# Editing a minibinder against LptE

The target is the LPS-assembly lipoprotein LptE from Gammaproteobacteria.

Target sequence: MSLSFQRLARLSFALALCGLLSACGFQLRGNSSATALPESWRSLYLDTGNPNSEFSREVMARFSANGITWVEEREEAAFILQLGPENFSQRNLSLNREARAAEFELTMQTRFAVLQPDNTAVIEPSGASVVKQMENDPRNVVGKAEEIRILKGEMRTELAQQILRRIGFFAANAAAQQAG

Starting binder: SLEEAYNQAEQQFQQRAQRRQRQRRRLYRQQRRQYGPSGQLERYFKRLYRQDFEQNEREFEQDLREALQRAQ

The predicted pose of the binder on its target:
């Protein structure tokens, strides 16, 4: 009798642990993220003055990696992404004893909007920005330029991802309101 | 509001991502000084950046979920 109770308690505890592990296992199937767009939003047209820029190409690549199809004609798209240029700036945060920059703040910004094909705005013009810091080594001028190039690449990816997250959040919210 | 919850999550995410990025740059410079520049070192830190990028995305989703709960 007492041994049967202990076995039942152990089995109940083990089942509870397996249940908890199964509940946490939802991450194993690749989960929807803030960047996932609903099916009705997956056909986009890119409206930009800079279609061949590194930033525009990164945006297109990032969105395609998340299931977006870029169409060649505005009228074929479910929505239109209006995308501004990247604007990169650098400013000093601190100076050393020789009045030379010791730290820089790097900022990359753009603006974007999302329209329907009839030009009705579904996301009004909005700003997006990424900020990074780097420390200056005045004895390594060549390394500084290479570090900035690397950081700009990272900033473009992150800026594109920020835009995708905002669009994904809006699209999911809009779909939920229509379904209710 | 939902927009306010999103902005709060985005701000928290950006602050953590910036701190992580600063720590990674500091570590890179330290190791570069100790062992010298190399392609192997650069590839290792590129892999760390990609891992950090994925972790930052997961943390954003968590921050957003928490912010939405508070907005209710």
């Amino acid at each position: 009798m007492s041994l049967s109770f202990q076995r039942l308690a152990r089995l109940s505890f083990a089942l509870a642990l397996c249940g908890l592990l199964s509940a946490c296992g939802f991450q194993l199937r690749g989960n929807s993220s803030a960047t996932a767009l609903p099916e009705s939003w997956r056909s986009l047209y890119l409206d930009t003055g800079n279609p061949n820029s590194e930033f525009s190409r990164e945006v297109m690549a990032r969105f395609s990696a998340n299931g977006i199809t870029w169409v060649e004609e505005r009228e074929e798209a479910a929505f239109i992404l209006q995308l501004g240029p990247e604007n990169f700036s650098q400013r000093n945060l601190s100076l050393n004893r020789e009045a030379r920059a010791a730290e820089f703040e790097l900022t990359m910004q753009t603006r974007f909007a999302v329209l329907q094909p009839d030009n009705t705005a579904v996301i009004e013009p909005s700003g997006a920005s990424v900020v990074k810091q780097m420390e200056n080594d005045p004895r390594n001028v060549v390394g500084k330029a290479e570090e900035i190039r690397i950081l700009k690449g990272e900033m473009r990816t992150e800026l594109a991802q920020q835009i995708l997250r905002r669009i994904g959040f809006f699209a999911a919210n809009a779909a939920a309101q229509q379904a209710g | 509001s939902l927009e306010e919850a999103y902005n709060q999550a985005e701000q928290q995410f950006q602050q953590r991502a910036q701190r992580r990025q600063r720590q990674r740059r500091r570590l890179y410079r330290q190791q570069r000084r100790q062992y010298g520049p190399s392609g192997q070192l650069e590839r290792y830190f590129k892999r760390l950046y990609r891992q950090d990028f994925e972790q930052n995305e997961r943390e954003f989703e968590q921050d957003l979920r928490e912010a939405l709960q508070r907005a209710q």

All structures and outcomes here are computed predictions, unverified by measurement.

## 1. p.Phe45His

Phe45, in the binder's second helix, has no stable contact with the target. Swap in p.Phe45His and the binder is predicted to bind more strongly, so this candidate becomes the template. His45 makes no stable contact either, but the binder repositions: its Gln21 meets target Leu151 and its Arg24 pairs with target Glu154. Any benefit appears indirect.

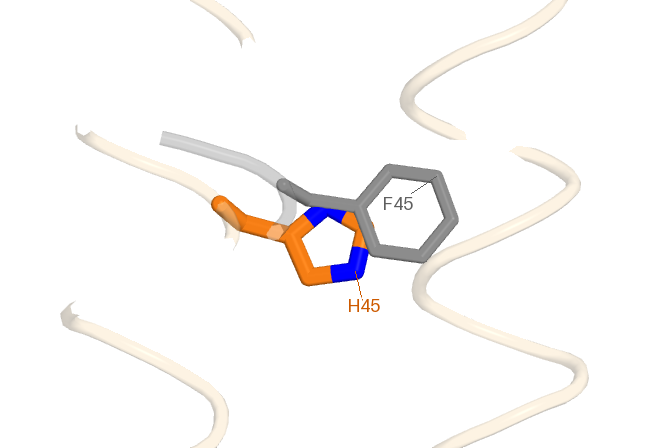
p.Phe45His, with no target residue close enough to draw; close-ups show old side chains in gray, new ones in orange and target residues in blue. Each close-up shows one of several predicted models, with close polar atoms joined by dashes; only those that persist from model to model count as bonds in the text.

## 2. p.Arg25Lys

Arg25, in the first helix, forms a salt bridge with target Glu147. Against the template, p.Arg25Lys computes as roughly equivalent and is set aside. Lys25 rests against target Met134 instead, suggesting the bridge is dispensable.

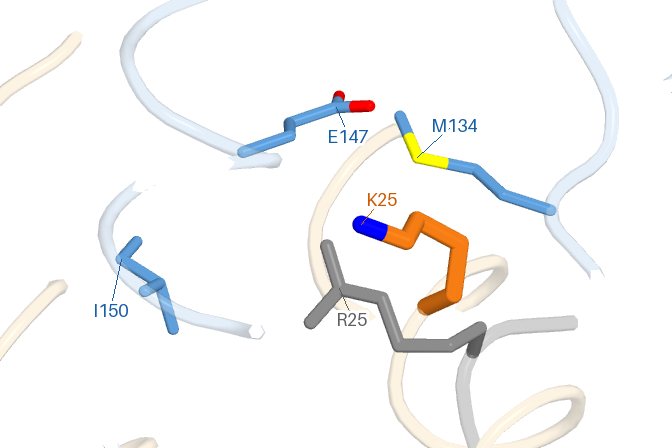
p.Arg25Lys with target Met134, Glu147 and Ile150.

## 3. p.Phe13Asp/p.Tyr49Lys

First-helix Phe13 lies against target Arg165, while second-helix Tyr49 covers target Glu154 and hydrogen-bonds to Glu158. The pair p.Phe13Asp/p.Tyr49Lys renders the binder neither more nor less potent in prediction, and the template stays. In a shifted pose, Asp13 forms a salt bridge with target Arg165, and Lys49 with target Glu154. Complementary charges may compensate for the lost rings.

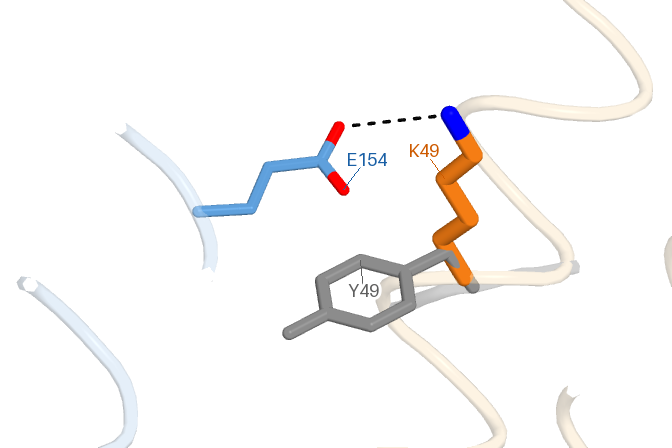
p.Tyr49Lys with target Glu154, the old binder overlaid on the new pose.

## 4. p.Arg65Met

Arg65, in the second helix, only grazes target Arg29. Compared with the template, p.Arg65Met is predicted to preserve affinity, and it is not kept. Met65 finds no lasting partner, consistent with a peripheral position.

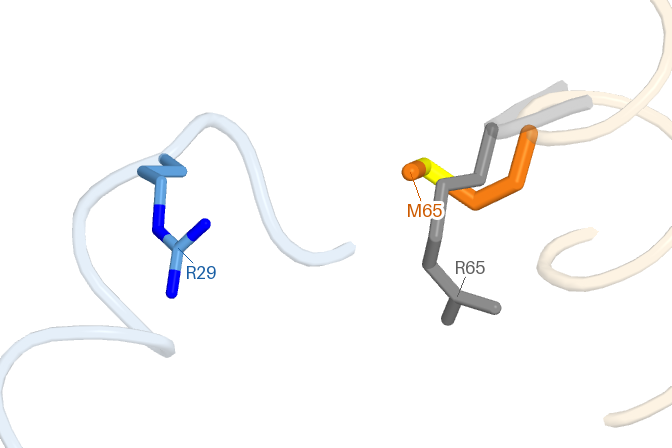
p.Arg65Met with target Arg29.

## 5. p.Tyr49Asp

Binder Tyr49 sits against target Glu154 and Glu158. After p.Tyr49Asp, the modelled binder holds on far more loosely than the template, and the edit is discarded. Asp49 loses both contacts and the pose moves. A short, negative side chain probably suits this acidic patch poorly, whereas the lysine in candidate 3 can reach it and pair with it.

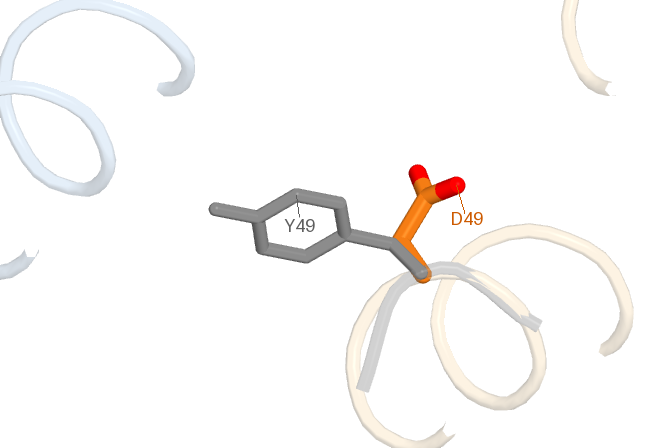
p.Tyr49Asp, the old binder overlaid on the new pose, with no target residue close enough to draw.

## 6. p.Phe53Met

Second-helix Phe53 nestles among target Arg62, Thr157, Glu158 and Gln161. With p.Phe53Met, the binder is expected to be about as sticky as the template, which remains in place. Met53 only brushes target Glu158 and Gln161, so a flexible hydrophobic side chain seems sufficient even with less contact.

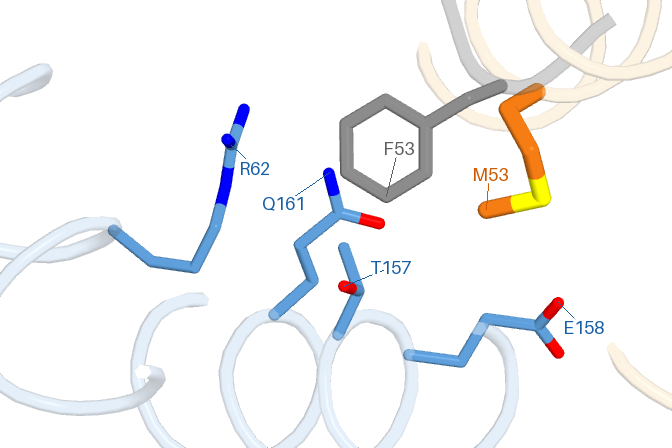
p.Phe53Met with target Arg62, Thr157, Glu158 and Gln161.

## 7. p.Arg24Asn/p.Phe53Pro

First-helix Arg24 pairs with target Glu154, and Phe53 occupies the site around target Thr157 and Gln161. Swap in p.Arg24Asn/p.Phe53Pro and the predicted binder ends up much weaker, so both edits are dropped. No reliable pose emerges. Proline likely disrupts the second helix, though its effect cannot be separated from the loss of arginine.

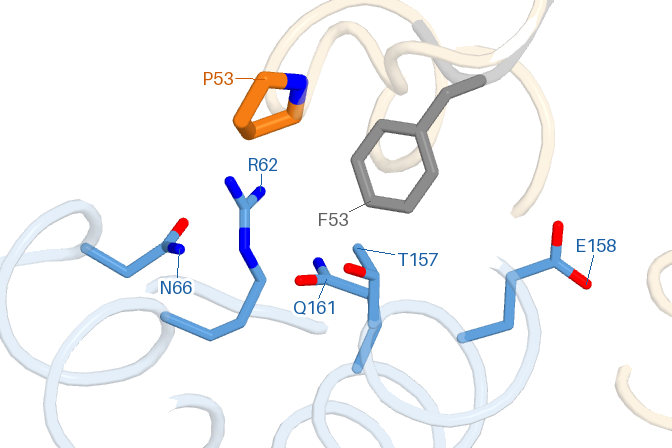
p.Phe53Pro overlaid on the earlier pose, with target Arg62, Asn66, Thr157, Glu158 and Gln161.

## 8. p.Tyr6Ala

Tyr6, early in the first helix, lies across target Arg165, Arg166 and Phe169 and hydrogen-bonds to the Arg166 backbone. Against the template, p.Tyr6Ala computes as worse and is rejected. Ala6 keeps none of these contacts, the binder shifts, and its Phe13 leaves target Arg165. The large ring probably anchors this end of the helix.

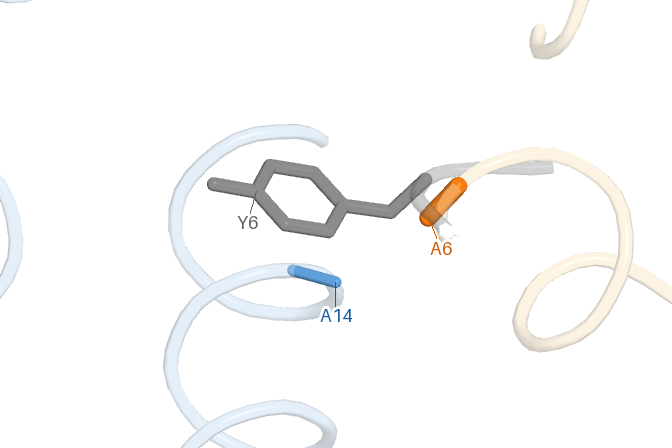
p.Tyr6Ala with target Ala14, the old binder overlaid on the new pose.

## 9. p.Arg22Lys/p.Glu57Lys

First-helix Arg22 skims target Gln133, while second-helix Glu57 hydrogen-bonds to target Gln161 and forms a salt bridge with Arg165. Together, p.Arg22Lys/p.Glu57Lys render the binder more potent in prediction, making this the new template. Lys22 still skims target Gln133, and Lys57 leans on Gln161 without the bridge. The pose shifts, bringing binder Leu2 onto target Asn173. These contacts do not clearly explain the gain, and neither edit can be credited alone.

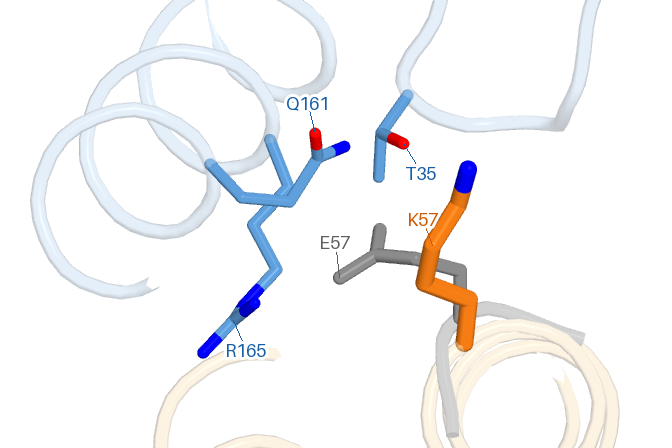
p.Glu57Lys with target Thr35, Gln161 and Arg165.

## 10. p.Phe53His/p.Leu68Phe

Binder Phe53 rests on target Thr157, Glu158 and Gln161, and Leu68, late in the second helix, touches target Phe169. Compared with the template, p.Phe53His/p.Leu68Phe is predicted to reduce affinity sharply and is abandoned. His53 gains a hydrogen bond to target Gln161 but leaves Thr157, while Phe68 stays on target Phe169. Polarity at 53, bulk at 68 or both could be responsible.

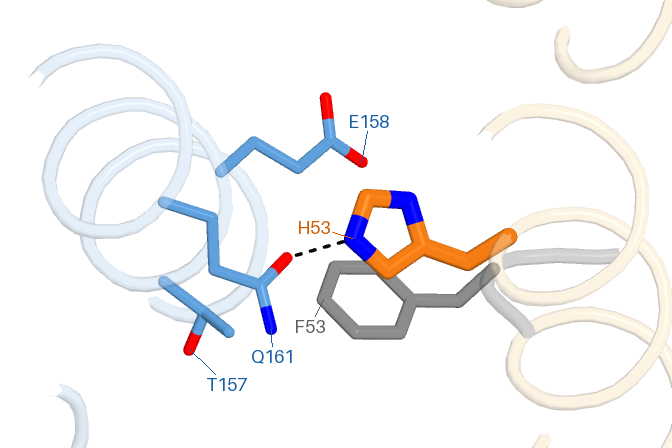
p.Phe53His with target Thr157, Glu158 and Gln161.

## 11. p.Glu61Tyr

Second-helix Glu61 hydrogen-bonds to Ser33 in a target loop. After p.Glu61Tyr, the modelled binder holds on more loosely than the template, which is retained. Tyr61 only grazes target Arg165, and the shifted pose takes binder Lys57 off target Gln161. The loop may accommodate a carboxylate better than a bulky ring.

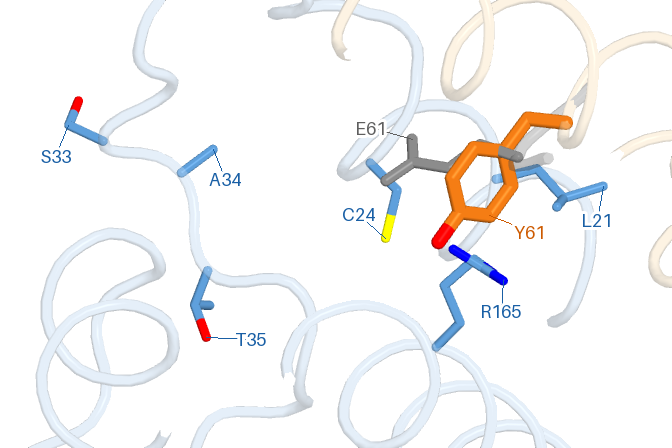
p.Glu61Tyr with nearby target residues including Ser33, Ala34, Thr35 and Arg165.

## 12. p.Gln21Arg

First-helix Gln21 lies against target Lys132 and hydrogen-bonds to the strand backbone at Gln133. With p.Gln21Arg, the binder is expected to be less sticky, so the edit goes no further. Arg21 instead touches target Leu151 and forms salt bridges with Glu147 and Glu154, while binder Gln18 takes over the strand contacts. Binder Leu2 and Arg29 lose their packing, which may outweigh the new bridges.

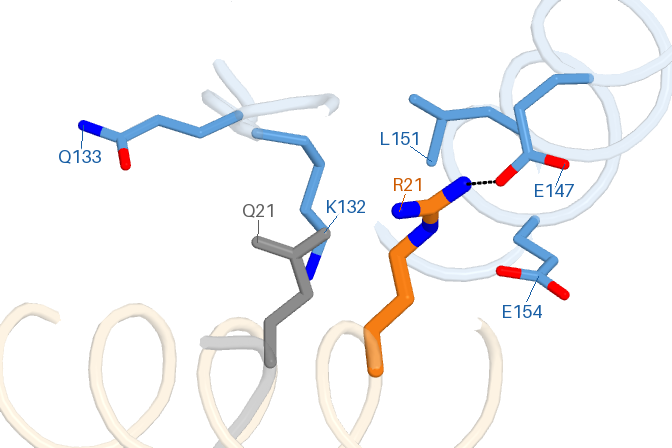
p.Gln21Arg with target Lys132, Gln133, Glu147, Leu151 and Glu154.

## 13. p.Gln18Val/p.Phe60Ala

First-helix Gln18 brushes target Val131, and second-helix Phe60 rests on target Arg165. Swap in p.Gln18Val/p.Phe60Ala and predicted binding ends up much like that of the template, which stays. Val18 settles against target Val131, Ala60 still touches target Arg165, and binder Leu64 now reaches that arginine too. These contacts may offset the missing ring.

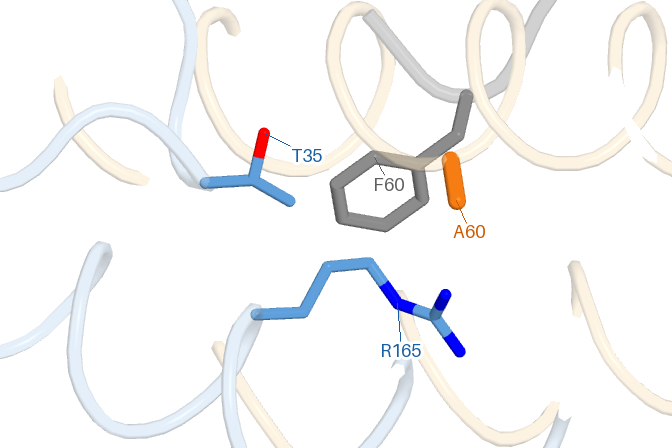
p.Phe60Ala with target Thr35 and Arg165.

## 14. p.Tyr49Asp/p.Leu64Phe

Binder Tyr49 contacts target Glu154 and Glu158, and second-helix Leu64 meets target Phe169. Against the template, p.Tyr49Asp/p.Leu64Phe computes as far worse and is discarded. The model finds no dependable pose. Asp49 is very damaging by itself in candidate 5, so it could account for this result, leaving the effect of Phe64 unknown.

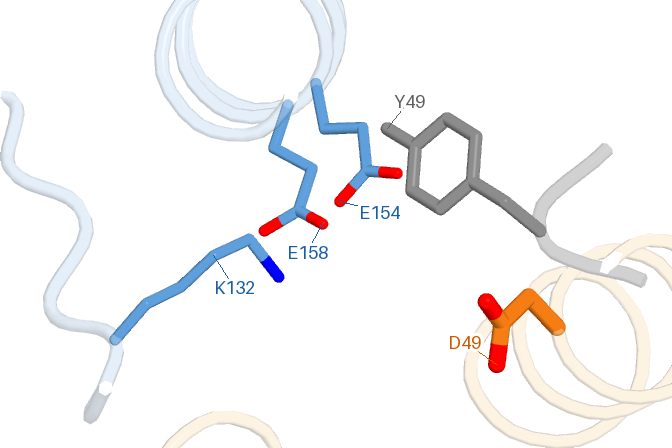
p.Tyr49Asp with target Lys132, Glu154 and Glu158.

## 15. p.Phe13Tyr/p.Arg25Asn

Binder Phe13 lies on target Arg165, while Arg25 now pairs with target Glu103 and hydrogen-bonds to the Gln133 backbone. The pair p.Phe13Tyr/p.Arg25Asn renders the binder more potent in prediction and is carried into the template. Tyr13 keeps target Arg165 and adds packing and a hydrogen bond to Glu158, while Asn25 only skims target Met134 and Glu147. As the pose shifts, binder Gln18 takes over the strand contacts from Gln21. The added hydroxyl plausibly helps, but neither edit is tested alone.

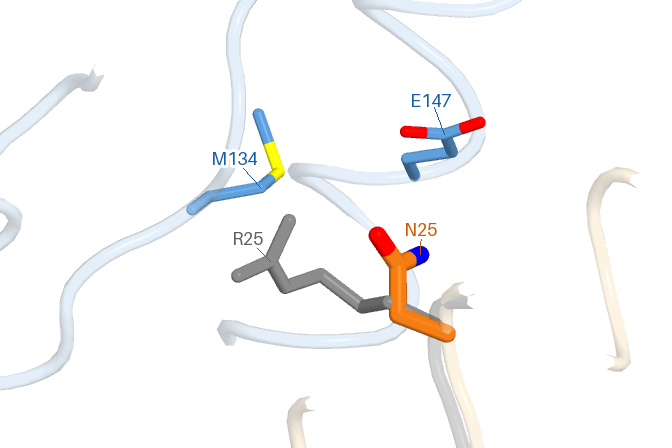
p.Arg25Asn with target Met134 and Glu147, the old binder overlaid on the new pose.

## 16. p.Gln14Asn/p.Gln18Asn

In the first helix, Gln14 grazes target Gln162 and Arg165, and Gln18 contacts target Lys132 and the Gln133 backbone. Compared with the template, p.Gln14Asn/p.Gln18Asn is predicted to preserve affinity and is not adopted. Asn14 has no lasting contact, but Asn18 hydrogen-bonds to target Lys132, so a shorter amide apparently serves beside the strand.

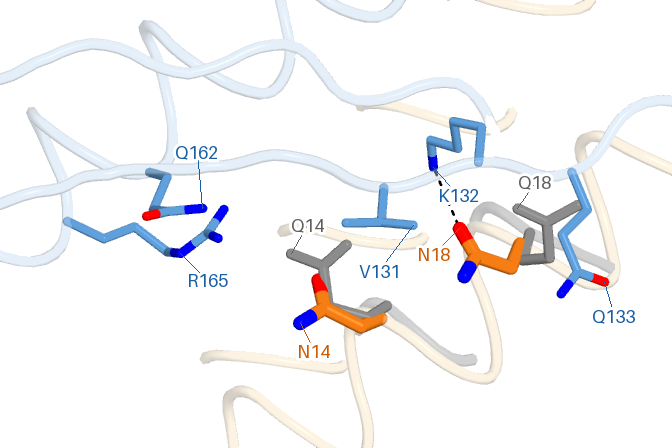
p.Gln14Asn/p.Gln18Asn with target Val131, Lys132, Gln133, Gln162 and Arg165.

## 17. p.Tyr6Phe/p.Lys22Arg

Binder Tyr6 covers target Arg165, Arg166 and Phe169, while Lys22 pairs with target Glu103 and touches Gln133. After p.Tyr6Phe/p.Lys22Arg, the modelled binder holds on about as tightly as the template, which stands. Arg22 loses the salt bridge, while Phe6 keeps all three contacts, suggesting that the ring matters more than the hydroxyl at position 6.

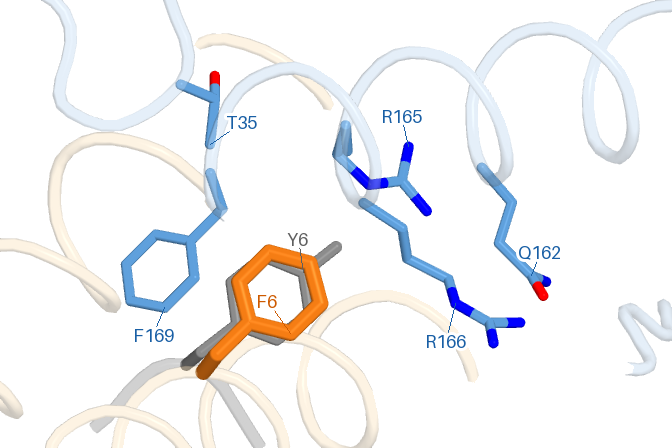
p.Tyr6Phe with target Thr35, Gln162, Arg165, Arg166 and Phe169.

## What the predictions favor

The best design is candidate 15, carrying p.Phe13Tyr/p.Arg22Lys/p.Arg25Asn/p.Phe45His/p.Glu57Lys. It is predicted to bind far better than the starting binder, with a confidently modelled interface.

Final binder: SLEEAYNQAEQQYQQRAQRRQKQRNRLYRQQRRQYGPSGQLERYHKRLYRQDFEQNKREFEQDLREALQRAQ

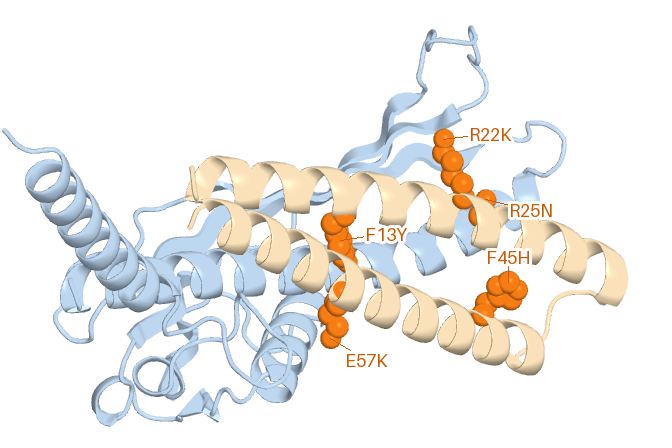
The final complex, with the target pale blue, the binder pale orange and side chains that differ from the start as orange spheres.

The predictions favor a binder that covers the target helix running from Glu154 to Phe169. They prefer an aromatic ring at binder position 6, against target Arg165, Arg166 and Phe169, and a hydrophobic phenylalanine or methionine at 53, beside target Gln161. Position 49 faces target Glu154 and Glu158 and suits tyrosine, or possibly lysine. The best design also uses Tyr13 to span target Glu158 and Arg165, Gln21 against target Leu151, and Glu61 at the target's Ser33 loop.

Around these, binder Lys22, Arg24, Arg26, Arg29 and Arg32 meet target glutamates, while binder Glu10 and Glu42 meet target arginines. Most of these pairs are not tested individually, and extra salt bridges do not guarantee a gain.

The predictions argue against aspartate at binder position 49, alanine at 6, arginine at 21 and tyrosine at 61. Proline and histidine at 53 are also suspect, although each appears only alongside another edit.